Side-chain preferences of a minibinder against a GreA/GreB domain protein

A helical methionine, with phenylalanine and isoleucine side chains nearby, marked the binding site on the target, a transcription elongation factor GreA/GreB C-terminal domain-containing protein from the Patescibacteria group. The binder was a minibinder of 85 residues. No assay was performed: all structures and binding outcomes described here were computed predictions.

Target sequence: MTNFNKQQVISEVLQELEKRRLELSANVEQFKKSASESSKSTESWSDSSRSQFNMMAGAIQNDIRAVESAAILLKNSASKVAKVTGVGSLVFVEENNQEKYFFIVPESAGGFSVITDGKEIFVVALTSPIGNTLINKRLGELVLFNDRNLKIVSIL

Starting binder sequence: SEEKEKLAEKVSKAFLSYLRSQIKYKLGAFNFKSDEEVERLAFKFIGGEEDYSEPNVGPEDAKKAAEELRPQIEIYKRIIKGILQ

Modelled complex:
């Protein structure tokens, strides 16, 4: 018997996180390239700008590390099903007789959706507004989000 | 000069790409259906505007994201100012 394909959801999320990591890495490289192009100028502004480029690259590299940590955490723990929602939970929510699907991930790791078996699954960071509303909840709980009543009808 | 303006454009494009990505990650905006919606918010963040109204984002959530991203925005502004002075 085929179970719900949480492992496919996890795999697609990890693929998207790798894409995010690569995009952030490309941004760092672009800032470094732009700094190198500014250093070809003989004007004195380039030394001050180089310091600012290094600060920006450092900030983005911190974001890369956060994405890498989130991917590791999800890979190690997301297949476990818990009775209380948290990171790695696939949460089925009912609003006005419509189901919505949320996958809860660490900070810096959400902000997109994936499609599995024709269903759109919103990948939400636990620190996002909706993620913060959905964590630490049990099956059957009613939660309030932006004046909307959401009922947790399944946790995987 | 033209060379300085070209560099500033490259830096701005790189920062806007980063900033758009960060806006999506921080807000968890499920239904940003176009890059233009995210880009408008990014320009508002850079400009320091007080009105962050967008169809898919509450103004207080947007304000919080802008505050969290302000250090990177200020670094970006200093870079651009330095290039174009």
């Amino acid at each position: 018997m085929t179970n719900f394909n949480k492992q496919q959801v996890i795999s697609e999320v990890l693929q998207e996180l790798e894409k995010r990591r690569l995009e952030l890495s490309a941004n760092v490289e672009q800032f470094k390239k732009s700094a190198s192009e500014s250093s070809k100028s003989t004007e004195s502004w380039s030394d001050s700008s180089r310091s600012q480029f290094n600060m920006m690259a450092g900030a983005i590299q911190n974001d890369i590390r956060a994405v890498e940590s989130a991917a590791i955490l999800l890979k190690n723990s997301a297949s476990k099903v818990a009775k209380v929602t948290g990171v790695g939970s696939l949460v089925f929510v009912e609003e006005n007789n419509q189901e919505k699907y949320f996958f809860i991930v660490p900070e810096s790791a959400g902000g997109f959706s994936v499609i599995t078996d024709g269903k759109e699954i919103f990948v939400v960071a636990l620190t996002s507004p909706i993620g913060n509303t959905l964590i630490n909840k049990r099956l059957g709980e009613l939660v309030l989000f932006n004046d909307r009543n959401l009922k947790i009808v399944s946790i995987l | 000069s033209e060379e300085k303006e070209k560099l500033a454009e490259k830096v701005s494009k790189a920062f806007l790409s980063y900033l758009r990505s960060q806006i999506k990650y921080k807000l968890g905006a499920f239904n940003f259906k176009s890059d233009e919606e995210v880009e408008r918010l990014a320009f508002k963040f850079i400009g320091g505007e007080e009105d962050y109204s967008e169809p898919n984002v509450g103004p207080e959530d947007a304000k919080k994201a802008a505050e969290e991203l302000r250090p990177q925005i200020e670094i970006y502004k200093r870079i651009i100012k330095g290039i174009l002075q």

Each variant was made from, and compared with, the baseline, meaning the best design up to that point. Edits always refer to the binder.

1. F30E came out level with the starting design in the prediction. This loop phenylalanine had rested against target F102, F122 and I130, whereas glutamate reached only F122. The wider hydrophobic contact apparently added little.

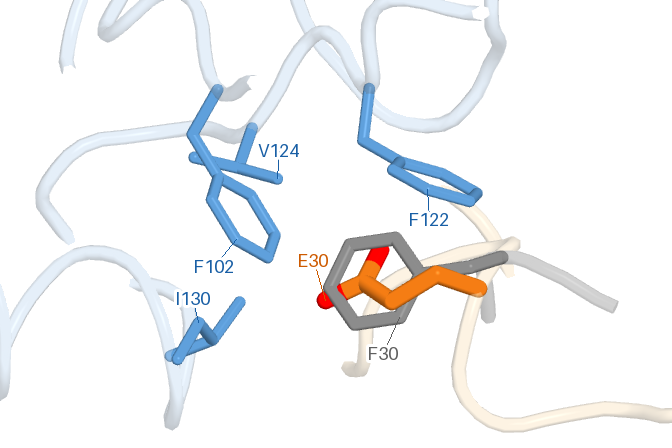
F30E beside target F102, F122, V124 and I130, with the old side chain gray, the new one orange and target residues blue. Here and below, any dashes link polar atoms that lie close in one sampled model; the description keeps to bonds found in a majority of the models.

2. Q72Y made no appreciable difference to the prediction. In helix 3, tyrosine exchanged glutamine's contact with target M56 for one with A59. Elsewhere, binder K4 lost its salt bridge to target E43, with no evident net cost.

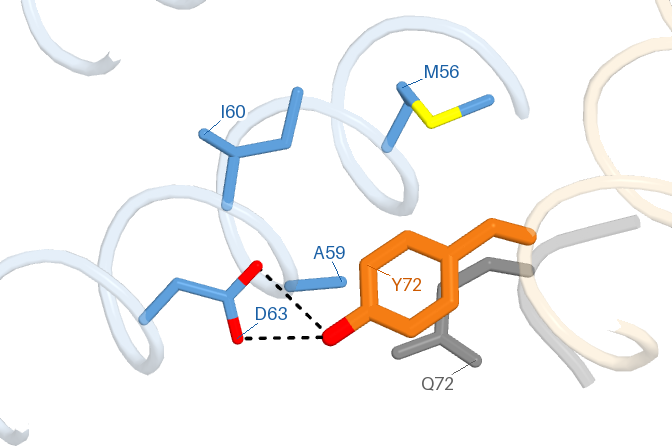
Q72Y with target M56, A59, I60 and D63.

3. With D61W, the prediction was again about even. Tryptophan kept this helix 3 position against target P129 and extended to N132, while binder Y25 met target S108. The added contact brought no advantage.

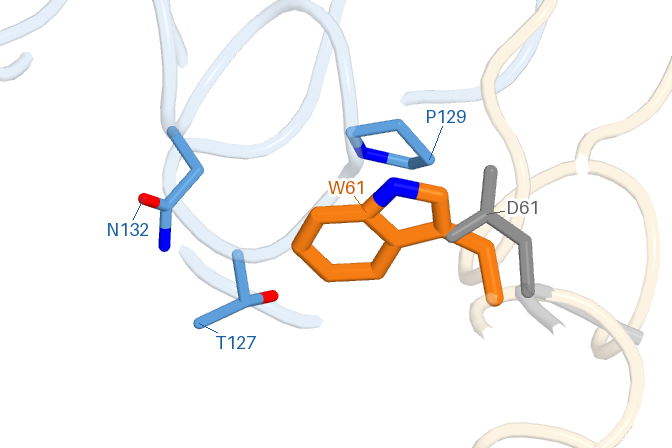
D61W near target T127, P129 and N132.

4. F30V finished neither ahead nor behind. Like glutamate, valine retained target F122 and gave up F102 and I130, which suggested that the position needed neither an aromatic ring nor a nonpolar side chain.

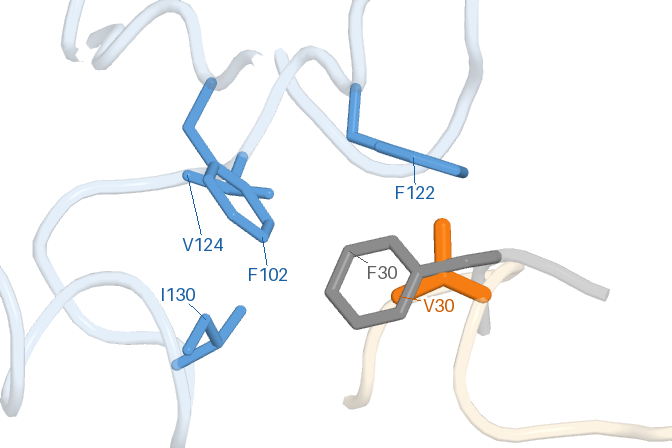
F30V among target F102, F122, V124 and I130.

5. S17T left the prediction essentially unchanged. Serine and threonine both merely grazed target N27 from helix 1, so the extra methyl group probably had little to act on.

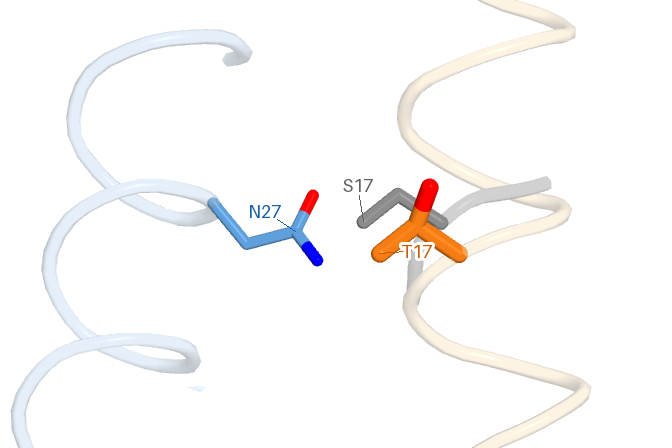
S17T next to target N27.

6. F15D fell far behind the baseline in the prediction. The helix 1 phenylalanine had lain against target M56; with aspartate, the binder could no longer be placed reliably. An aromatic ring suits methionine's nonpolar side chain, whereas a carboxylate there would presumably shed water without gaining a polar partner.

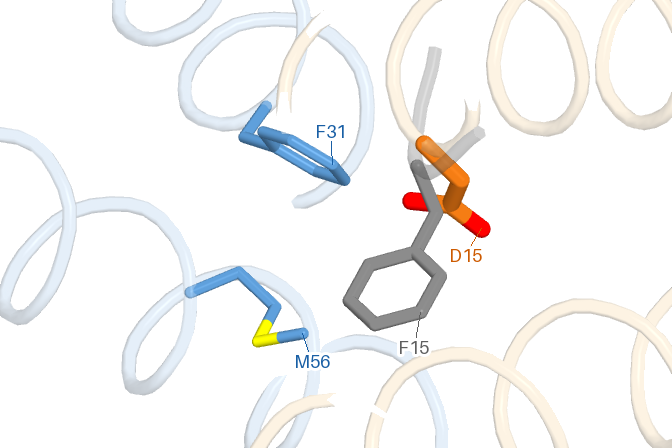
F15D with target F31 and M56.

7. F15E also came out far behind, and the ring's contact with target M56 again gave way to an uncertain binding arrangement. Glutamate's longer reach offered no rescue. Lost hydrophobic bulk, added negative charge or both could explain these two results.

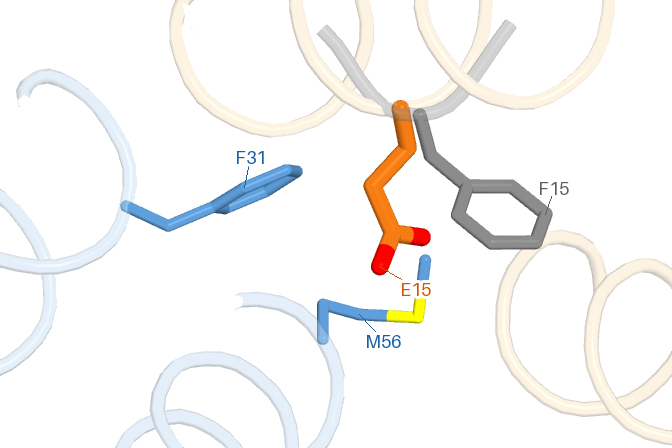
F15E with target F31 and M56.

8. Q72M roughly matched the baseline. Glutamine had touched target M56, and methionine spread across M56, A59 and I60. Although the chemistry looked well suited, this broader coverage did not improve predicted binding.

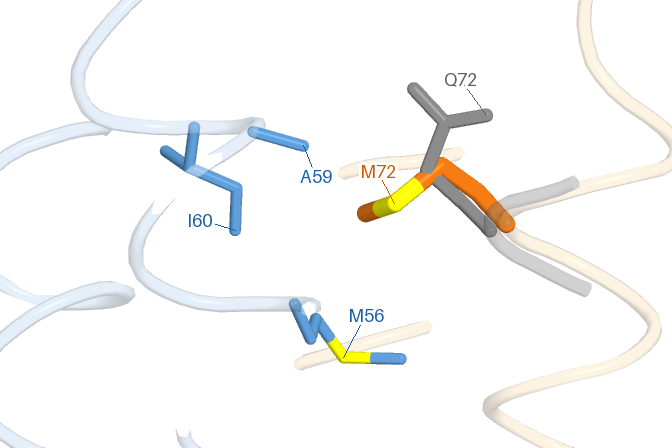
Q72M alongside target M56, A59 and I60.

9. The prediction put K10Q on a par with the baseline, still the starting design. Lysine's salt bridge from helix 1 to target E37 disappeared, and glutamine only brushed target Q30. The ion pair seemed dispensable, as those competing with water often are.

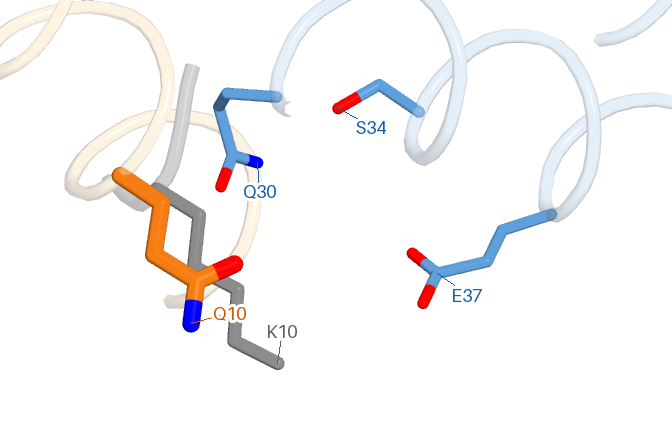
K10Q near target Q30, S34 and E37.

10. S21M came out ahead in the prediction and became the baseline. Serine had made no consistent contact from helix 1, but methionine reached target E23 and L24. Its long nonpolar chain plausibly filled unused space, outweighing the loss of binder Y25's hydrogen bond to target R20 and binder F30's contact with target I130.

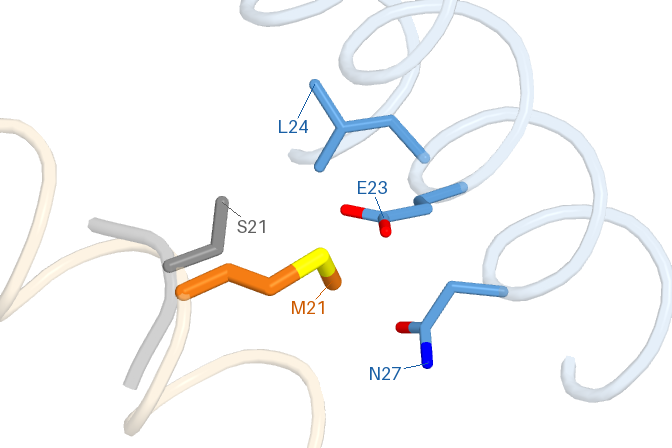
S21M with target E23, L24 and N27.

11. K4Y/Q22R/Y25Q/F30K landed behind the new baseline and was dropped. Y4 stayed against target W45 and hydrogen-bonded to it, but forfeited the salt bridge to E43. R22 turned a hydrogen bond with target D63 into a salt bridge, and Q25 lay against target R20 as tyrosine had. K30 kept target F122 but lost G111 and F112, which phenylalanine touched in this baseline. Binder K26 also paired with target E107. The new polar contacts were evidently insufficient, but no single edit could be blamed.

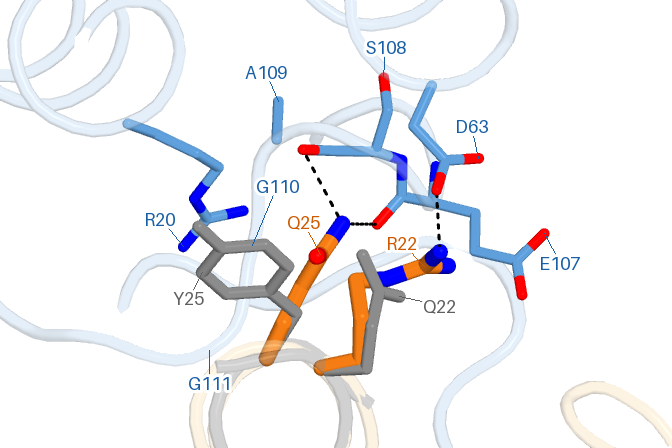
Q22R/Y25Q with target R20, D63 and E107 through G111.

12. I79S trailed the baseline in the prediction. Serine still touched target Q52 and F53 from helix 3, and binder F30 regained target I130, so the contact partners alone did not explain the setback. A small hydroxyl-bearing residue probably covered the F53 ring less well than isoleucine.

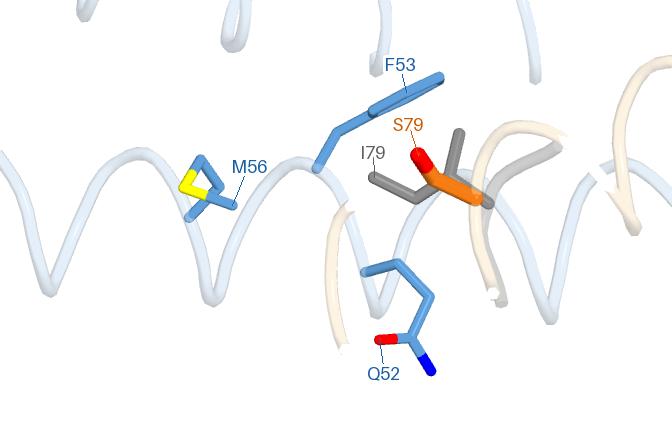
I79S beside target Q52, F53 and M56.

13. I83F held level and was not retained. Isoleucine, late in helix 3, had only skimmed target W45, S49 and F53. Phenylalanine settled against W45 and F53, and binder L7 also met target F53, but the closer aromatic contact yielded no predicted gain.

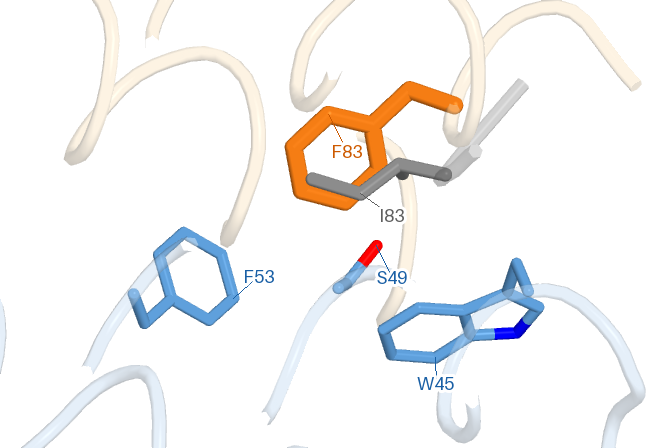
I83F with target W45, S49 and F53.

14. Y25D moved the design ahead in the prediction and joined S21M in the baseline. Tyrosine had leaned from helix 1 onto target R20. Aspartate instead hydrogen-bonded to the backbone of target S108, A109 and G110, fitting closely against S108 and G110. Backbone NH groups in a loop can cradle a short carboxylate, a likely source of the gain. Elsewhere, binder A14 touched target N27, binder S17 hydrogen-bonded to that asparagine, and binder K24 met target G111, while binder Y18 left target L24.

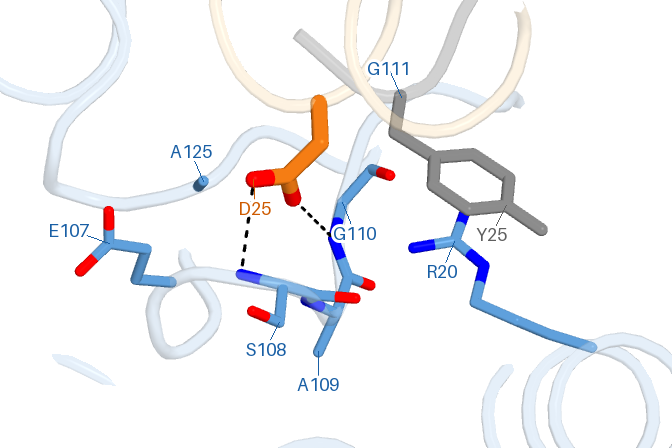
Y25D with target R20, E107 through G111, and A125.

15. Q22K was about even with this baseline. Lysine replaced a hydrogen bond from helix 1 to target D63 with a salt bridge and close contact, and binder Y18 settled against target L24 and D63. The charge pairing did not advance the design, so glutamine stayed.

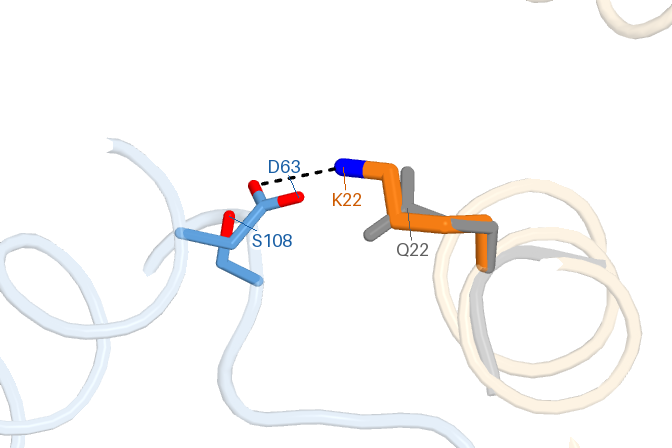
Q22K near target D63 and S108.

16. F30E, tried on the S21M/Y25D baseline, once more produced a near tie. Phenylalanine here contacted target K100, F102, F122, F145 and R148, while glutamate touched F102, F122 and I130. The shifting partners suggested a loosely seated binder loop.

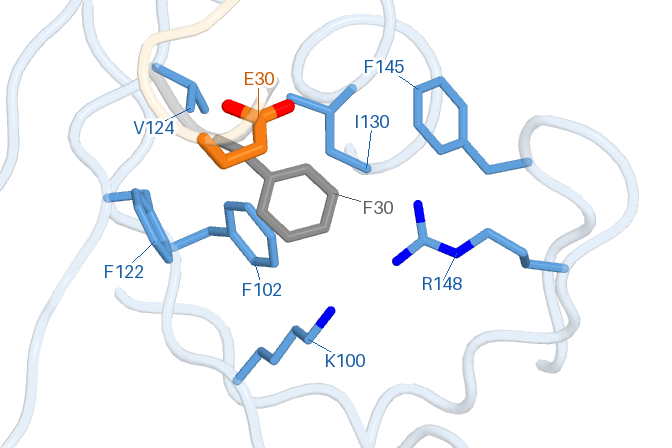
F30E among target K100, F102, F122, V124, I130, F145 and R148.

17. Q22K/F30E/P55F/Q72L came out ahead in the prediction, and all four edits were kept. K22 formed a salt bridge to target D63 in place of a hydrogen bond, and E30 retained only target F122. Loop position 55 had no persistent target contact before or after, and L72 lay against target M56 as glutamine had. Binder L7 gained target S34 and binder Y18 gained target L24 and M56, while binder A14 and S17 lost their links to target N27. Q22K and F30E had each been neutral, and the other two were never tried alone. Leucine may have suited M56 better, but the gain could be credited only to the set.

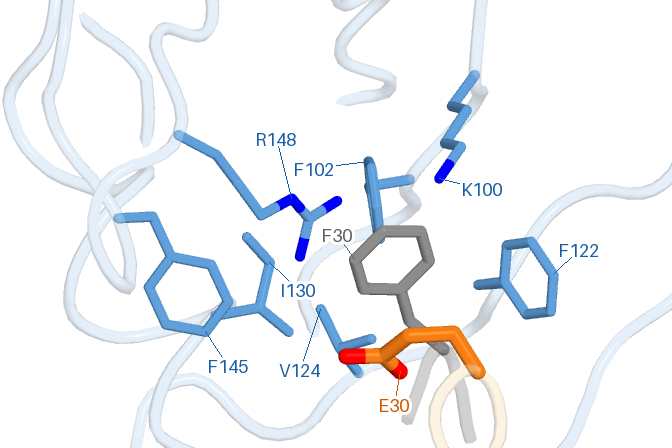
The F30E edit of this variant, with target K100, F102, F122, V124, I130, F145 and R148.

The best design overall was variant 17, carrying S21M/Q22K/Y25D/F30E/P55F/Q72L. It came out far ahead of the start in the prediction, with a confidently modelled interface.

Final binder sequence: SEEKEKLAEKVSKAFLSYLRMKIKDKLGAENFKSDEEVERLAFKFIGGEEDYSEFNVGPEDAKKAAEELRPLIEIYKRIIKGILQ

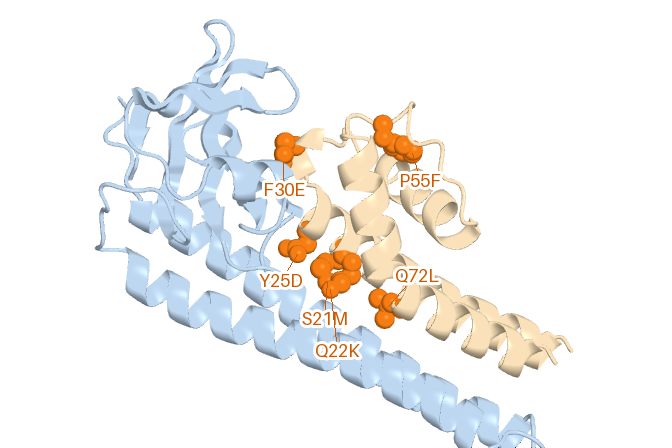
The whole final complex, with the target pale blue, the binder pale orange and side chains that differ from the start as orange spheres.

Against this target, the predictions favored hydrophobic coverage of the helical surface: binder F15 on target M56, binder I79 on target F31, Q52 and F53, and a long nonpolar residue such as binder M21 beside target L24. At the target's S108–G110 loop they favored different chemistry, an aspartate at binder position 25 that could accept backbone hydrogen bonds. The best design also set binder L72 against target M56 and binder K22 against target D63, although these were favored only as part of a group. Binder Y18, I75 and R78 lay in the interface too, but were never varied.

The changes to avoid, by these predictions, were an acidic residue at binder position 15 above all, along with serine at 79 and the K4Y/Q22R/Y25Q/F30K combination. Binder positions 10, 17 and 30 tolerated the single edits tried, and aromatic residues at 61, 72 or 83 brought no predicted benefit, even where they touched more of the target.